# Refining a minibinder against an AbiEii toxin

The target is the nucleotidyl transferase AbiEii toxin of a type IV toxin-antitoxin system from Brevibacterium, possibly a single domain of it.

Target sequence: MSSRFGFGALQPVELIDLEYQIAQKIHALTDPDYSRAHDLVDLQLLWAAEPELDSVREFCVRTFNFRRAQEWPPVPLRPMDDWEPAYNLSREETEIDGDSLVLADIGSAREWLTQIITSINAAAVT

Starting 64-residue binder: SAEGRRKIEKLLEMVAASEDVDTAQVRAVRLLVMAKKNGFSEEEILSLANQALAIIEDAARRQQ

Backbone model:
């Protein structure tokens, strides 16, 4: 965490609780009753900060155990095809001068989410 | 660069305009990522982080 932006230890900041926020969004996005496509866009923006995978994994396991709504890891993901209009709107609202950190296609974003969940779950082994 | 600085100023304004903690937090992360990509010094990035944290704390108080 502390070297992510080239600094020494940033004690109380944990700079905006990045890994915790990522875990919260993963839990929300994999809840079968959840419908907020903009959080998939937000997750990609958070991921650009290069979170520490072992920290994300710890928060994910803890969050899923606390909530008891889904099991970690929550794969395979449910279909998200019906999110396409909201996803596209949210993505377009985040664009700044060609610096897109967000995948253009909802299908690609869903596959990306599967890939990062898999990578997060593997972090404690490596 | 002047272009990079303009982008960062706009992003900081977006953080300040945030209505809730979640929005402020995502925008703050984006701000810091973009500042690094645009070659801001470590001192400048730390200053931006401190400003963003103050804004997030204010947003948290408003949600109480």
């Amino acid at each position: 965490m502390s070297s992510r932006f080239g600094f020494g230890a940033l004690q109380p900041v944990e700079l905006i609780d990045l890994e915790y926020q990522i875990a919260q969004k993963i839990h929300a996005l994999t809840d079968p009753d959840y419908s907020r496509a903009h959080d998939l866009v937000d997750l990609q923006l958070l991921w650009a900060a290069e979170p520490e995978l072992d920290s994300v994994r710890e928060f994910c396991v803890r969050t899923f155990n606390f909530r008891r709504a889904q099991e970690w890891p929550p794969v395979p993901l449910r279909p998200m095809d019906d999110w396409e209009p909201a996803y596209n709107l949210s993505r377009e609202e985040t664009e700044i001068d060609g610096d897109s950190l967000v995948l253009a296609d909802i299908g690609s974003a869903r596959e990306w989410l599967t890939q990062i969940i898999t990578s997060i779950n593997a972090a404690a082994v490596t | 660069s002047a272009e990079g600085r303009r982008k960062i100023e706009k992003l900081l304004e977006m953080v300040a305009a945030s209505e809730d903690v979640d929005t402020a937090q995502v925008r703050a992360v984006r701000l810091l990522v973009m500042a690094k990509k645009n070659g801001f010094s470590e001192e400048e990035i730390l200053s931006l982080a401190n400003q963003a944290l103050a804004i997030i704390e204010d947003a948290a108080r408003r949600q109480q």

The binder's helix 2 lies across a largely hydrophobic helical surface that includes target Ile16, Leu18, Leu45 and Leu46. Helix 1 meets a target loop bearing Ile96, Asp97 and Asp99, while helix 3 runs along the target's N-terminal stretch.

Nothing here is measured in a laboratory: every structure and outcome is a computed prediction. Each trial mutates the template, meaning the best binder so far, and is compared with it.

## Trial 1: L32F

L32F retains the template's predicted affinity. On helix 2, Leu32 rests against target Phe5 and Leu15, whereas the larger phenylalanine meets target Ile16. Binder Glu42 and Ile45 also lose contacts with the target's N-terminal stretch, at no apparent net cost. The template is unchanged.

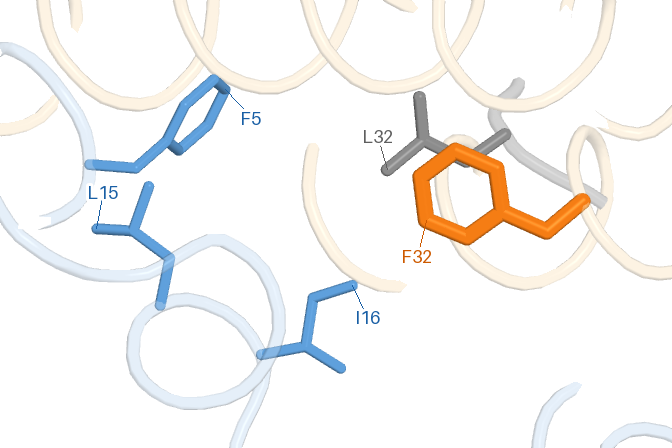
L32F beside target Phe5, Leu15 and Ile16, with the old side chain gray, the new one orange and target residues blue. Only one of the repeated predictions is pictured each time, with dashes for its possible hydrogen bonds; a bond that most other predictions lack is treated as absent in the text.

## Trial 2: E42W

With E42W in place, the binder is predicted to match the template. Glu42, on helix 3, touches target Gly6, while the broad indole covers target Phe7, Leu10 and Pro12. Binder Leu46 loses target Phe7, so the new packing may merely replace the old. The mutation is not kept.

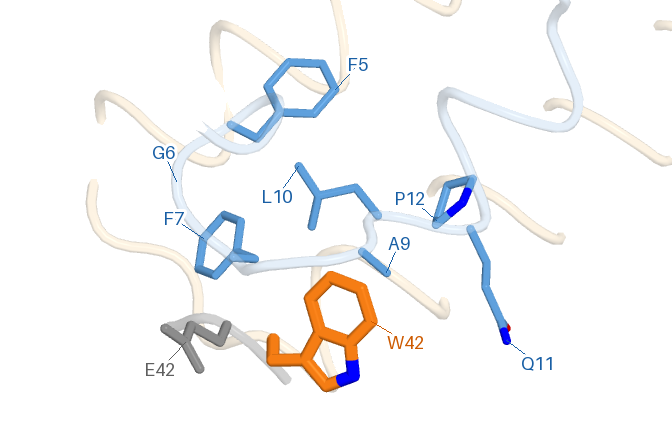
E42W with target Gly6, Phe7, Leu10 and Pro12.

## Trial 3: V26Y/E42V

In short, V26Y/E42V is expected to bind far worse. Val26, on helix 2, nestles against target Asp42, Leu45 and Leu46, where tyrosine may be too bulky. The variant cannot be placed reliably on the target, however, so contacts cannot show which mutation is responsible. Both are dropped.

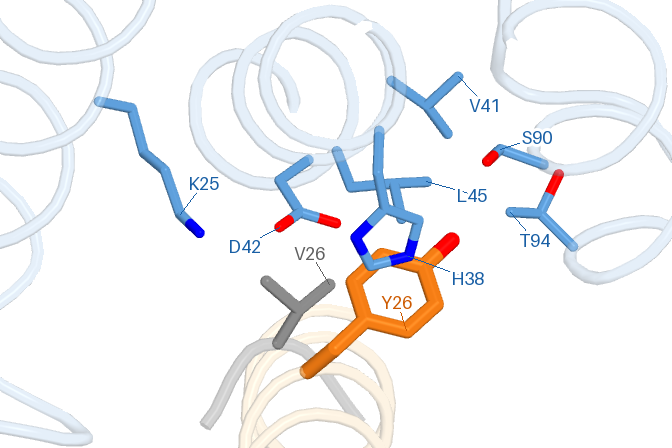
V26Y with target Lys25, Asp42, Leu45 and Thr94.

## Trial 4: Q25L/L46I

Q25L/L46I appears inconsequential for predicted binding. Leu25, on helix 2, keeps glutamine's contact with target Ile16 and adds target Gln21. On helix 3, position 46 gives up target Phe7 and only grazes target Pro12. The binder shifts without evident benefit, and the template stands.

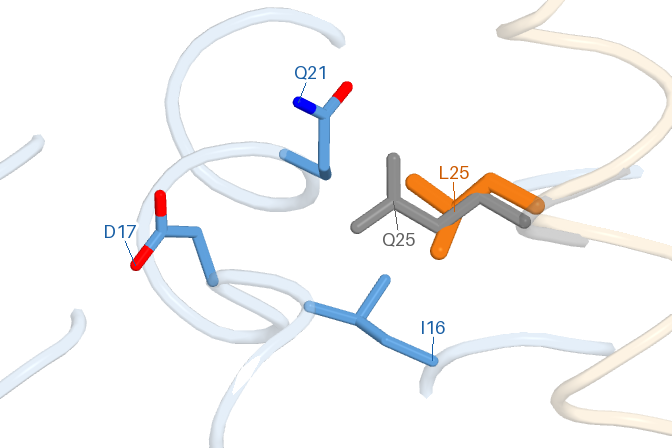
Q25L with target Ile16, Asp17 and Gln21.

## Trial 5: L11I/Q25K

On this target, L11I/Q25K is a predicted improvement. Ile11, on helix 1, touches target Ile96 as leucine did. Lys25 lies against target Ile16 and Gln21 and forms a salt bridge with target Asp17, which neither glutamine nor leucine can do. Binder Lys36 also gains hydrogen bonds to the backbone of target Phe5 and Gly6. The salt bridge is a plausible cause, although neither mutation is tested alone. Both enter the template.

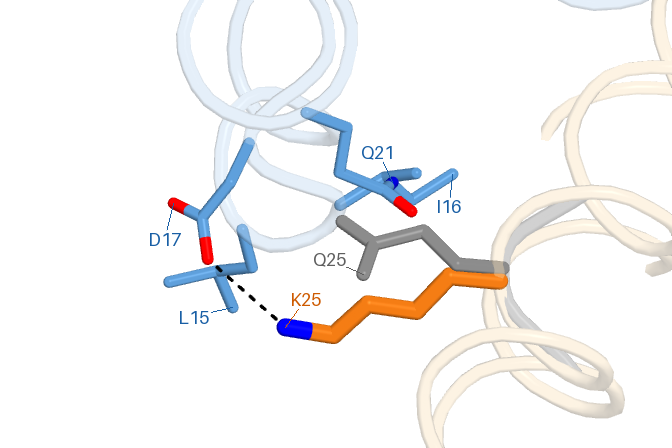
Q25K with target Ile16, Asp17 and Gln21.

## Trial 6: R30K/L46R

Modelled target engagement with R30K/L46R is comparable to the template's. Lys30, on helix 2, keeps arginine's contact with target Leu45 and its hydrogen bond to the backbone of target Thr94. It trades packing against target Thr94 and Ile96 for target Leu101 and a salt bridge with target Asp99. Position 46 only brushes target Leu10 either way, and binder Lys36 loses its new hydrogen bonds. The pair is not kept.

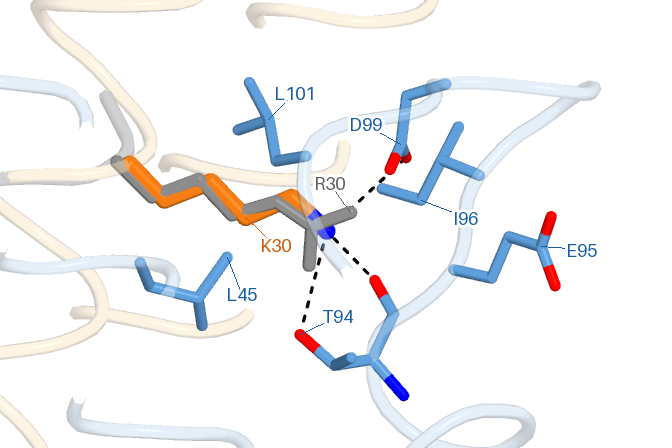
R30K with target Leu45, Thr94, Asp99 and Leu101.

## Trial 7: V33I/M34F

V33I/M34F greatly diminishes predicted affinity. On helix 2, Ile33 preserves valine's contacts with target Phe5, Ala48 and Ala49. Met34 lies against target Asp99 and Leu101, but phenylalanine finds no lasting partner. This points toward position 34, though the pair alone cannot establish it. Both are discarded.

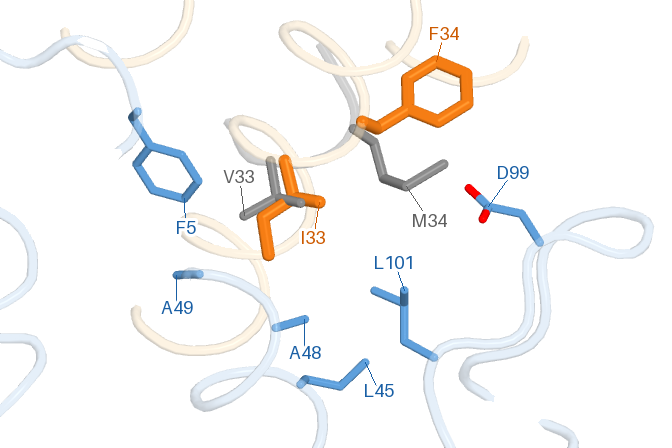
V33I/M34F with target Phe5, Ala48, Ala49, Asp99 and Leu101.

## Trial 8: L32F

With L32F in place, the binder is predicted to underperform the current template. The side chain moves from target Phe5 to target Pro12 and Ile16. Binder Val29 and Val33 also lose target Phe5, and binder Met34 loses target Leu101. A mutation that is neutral in one background can thus be costly in another, perhaps by disturbing its neighbors. Leu32 stays.

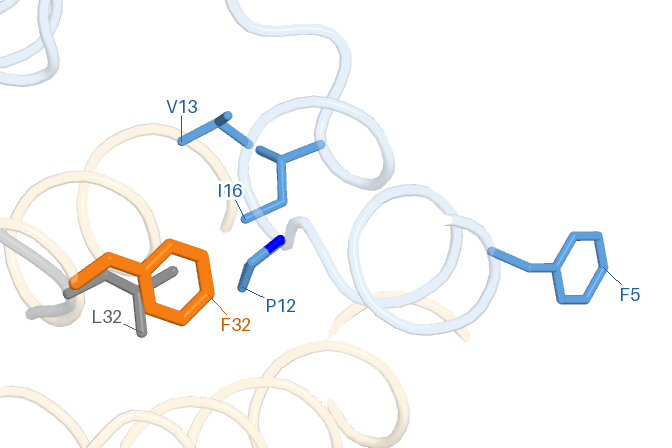
L32F with target Phe5, Pro12 and Ile16.

## Trial 9: R30K

In short, R30K is expected to bind better. Lys30 again reaches target Leu101 and pairs with target Asp99, and it adds a further hydrogen bond to target Thr94. The compact amine may suit this acidic loop better than arginine's broad guanidinium. Since trial 6 uses the same template, L46R apparently cancels the benefit there. R30K is carried forward.

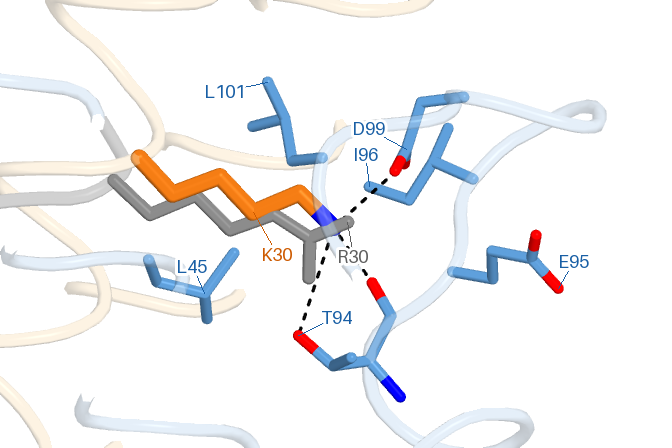
R30K with target Thr94, Ile96, Asp99 and Leu101.

## Trial 10: K10Y/D22M

K10Y/D22M appears severely detrimental to predicted binding. Local contacts do not explain this: Tyr10, on helix 1, keeps lysine's contact with target Ile96, and Met22, on helix 2, settles against target Gln21, which aspartate only skims. The harm may be indirect, since binder Lys30 loses target Asp99 and Leu101, and binder Val26 loses target Leu46. Neither mutation is kept.

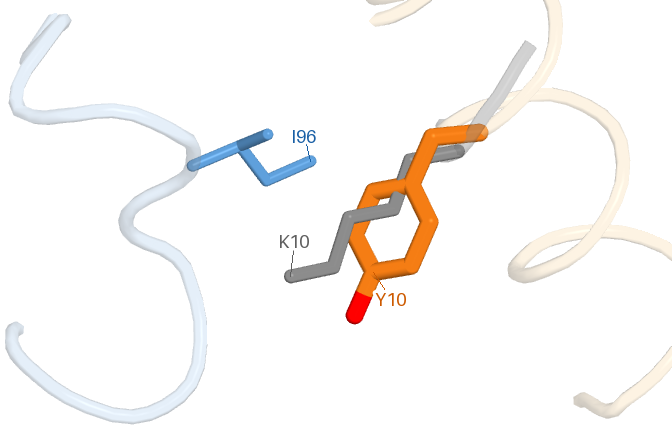
K10Y with target Ile96.

## Trial 11: M34K

On this target, M34K is a predicted impairment. Lysine retains target Leu101, forms a salt bridge with target Asp97 and hydrogen-bonds to the backbone of target Asp99. Yet binder Lys7 and Ile11 both lose target Ile96, suggesting that the polar gains do not repay the lost packing. Met34 stays.

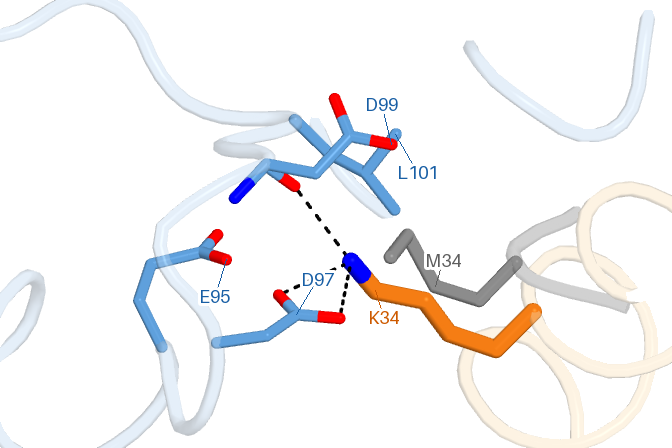
M34K with target Asp97, Asp99 and Leu101.

## Trial 12: K7R/K30N

K7R/K30N leaves modelled engagement about the same. On helix 1, Arg7 turns lysine's contact with target Asp97 into a salt bridge. The shorter Asn30 keeps only target Leu45, and the binder shifts. Gain and loss may offset each other, and the template stands.

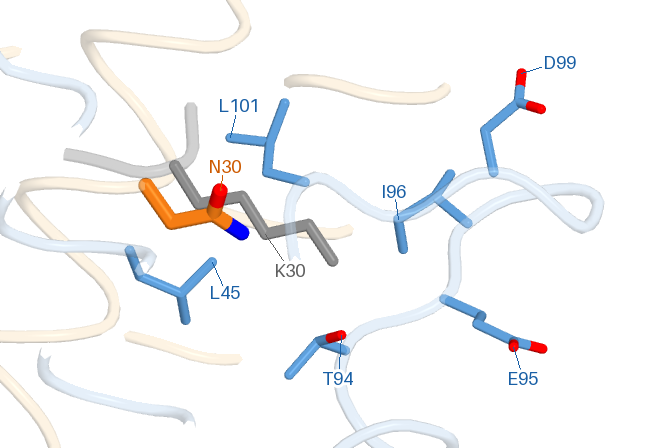
K30N with target Leu45, Thr94, Asp99 and Leu101.

## Trial 13: M34F

Predicted affinity falls sharply with M34F. The ring abandons target Asp99 and Leu101 for target Ile96, the binder moves, and its Lys10 and Ile11 lose that isoleucine. A rigid ring seems unable to fit where flexible methionine does, which could also account for trial 7. The mutation is rejected.

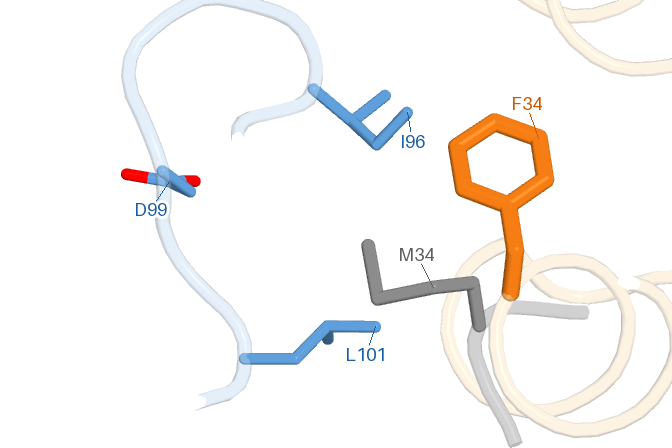
M34F with target Ile96, Asp99 and Leu101.

## Trial 14: K30H/I45R

With K30H/I45R in place, the binder is predicted to outbind the template. His30 gives up lysine's hydrogen bonds and salt bridge and sits against target Leu45, Thr94 and Leu101. The binder repositions, and its Arg6 and Lys7 form salt bridges with target Asp97 and Asp99, respectively. Position 45, on helix 3, has no stable contact before or after. Better charge pairing by helix 1 may explain the gain, but neither mutation can be credited alone. Both are carried forward.

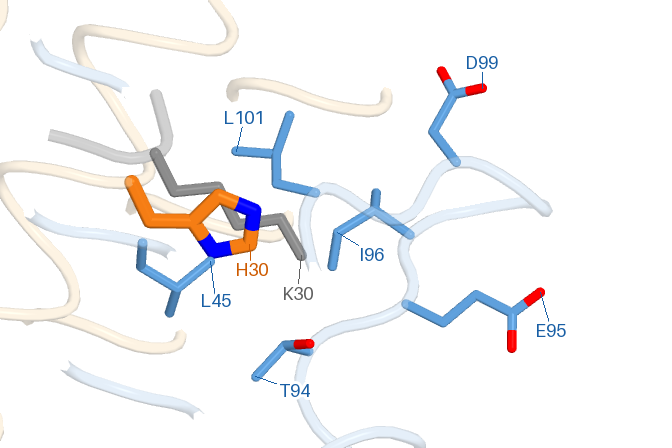
K30H with target Leu45, Thr94 and Leu101.

## Trial 15: K10Q

In short, K10Q is expected to leave binding unchanged. Glutamine keeps target Ile96 but loses lysine's salt bridge with target Asp97, and binder Arg6 loses its own bridge to that aspartate. These charge pairs therefore seem dispensable here. The template keeps Lys10.

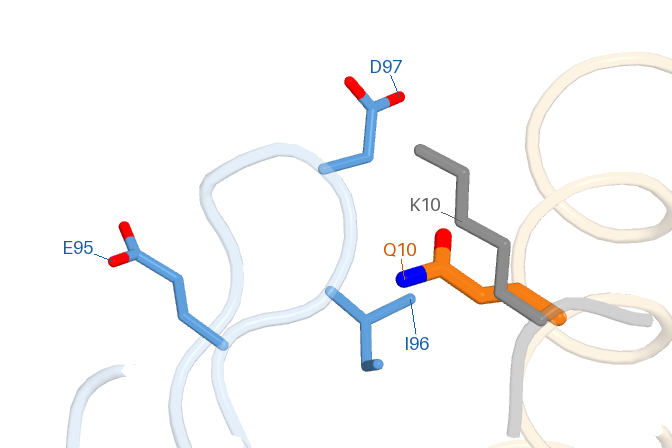
K10Q with target Glu95, Ile96 and Asp97.

## Trial 16: V26M

V26M appears detrimental to predicted binding. Methionine keeps target Asp42 and Leu45 and adds target Leu46, but binder Val29 loses target Leu18 and binder Arg6 loses its salt bridge. The longer side chain may crowd helix 2 out of position. Val26 stays.

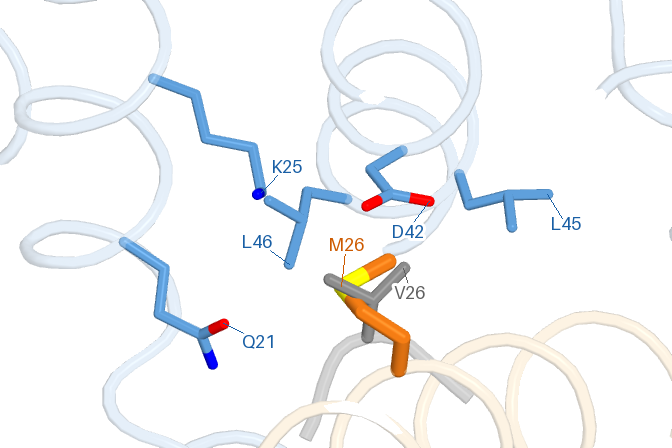
V26M with target Asp42, Leu45 and Leu46.

## The final design

The best design comes from trial 14, carries L11I/Q25K/R30H/I45R, and is predicted to bind far better than the start, with a confidently modelled interface.

Final sequence: SAEGRRKIEKILEMVAASEDVDTAKVRAVHLLVMAKKNGFSEEERLSLANQALAIIEDAARRQQ

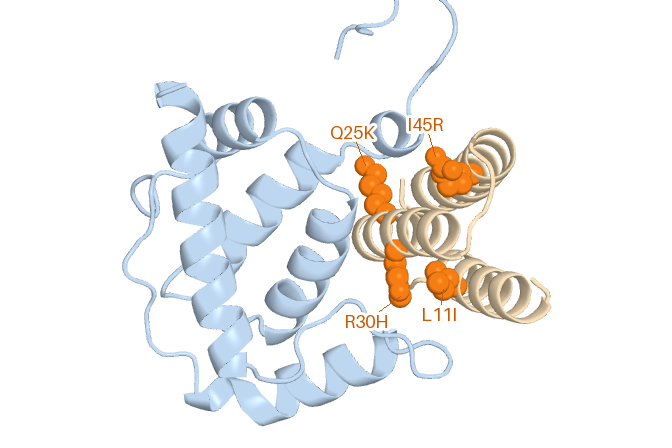
The final complex, with the target pale blue, the binder pale orange and side chains that differ from the start as orange spheres.

## What this target wants

The predictions favor compact hydrophobic side chains along binder helix 2, where Val26, Val29 and Val33 cover the surface around target Leu18, Leu45, Leu46 and Ala49. At position 25 they favor lysine, which can both rest on target Ile16 and pair with target Asp17. At position 30 they favor lysine or histidine, each spanning target Leu45, Thr94 and Leu101. The evidence for binder Lys25 and His30 comes only from paired mutations.

At the target's acidic loop, the predictions favor flexible methionine at binder position 34, packing from positions 7, 10 and 11 around target Ile96, and positive charge nearby, though not every salt bridge matters. They disfavor phenylalanine or lysine at 34, larger residues at 26, the K10Y/D22M pair and, depending on background, phenylalanine at 32. Extra packing at position 42 brings no predicted gain. A new contact is best judged by what it displaces.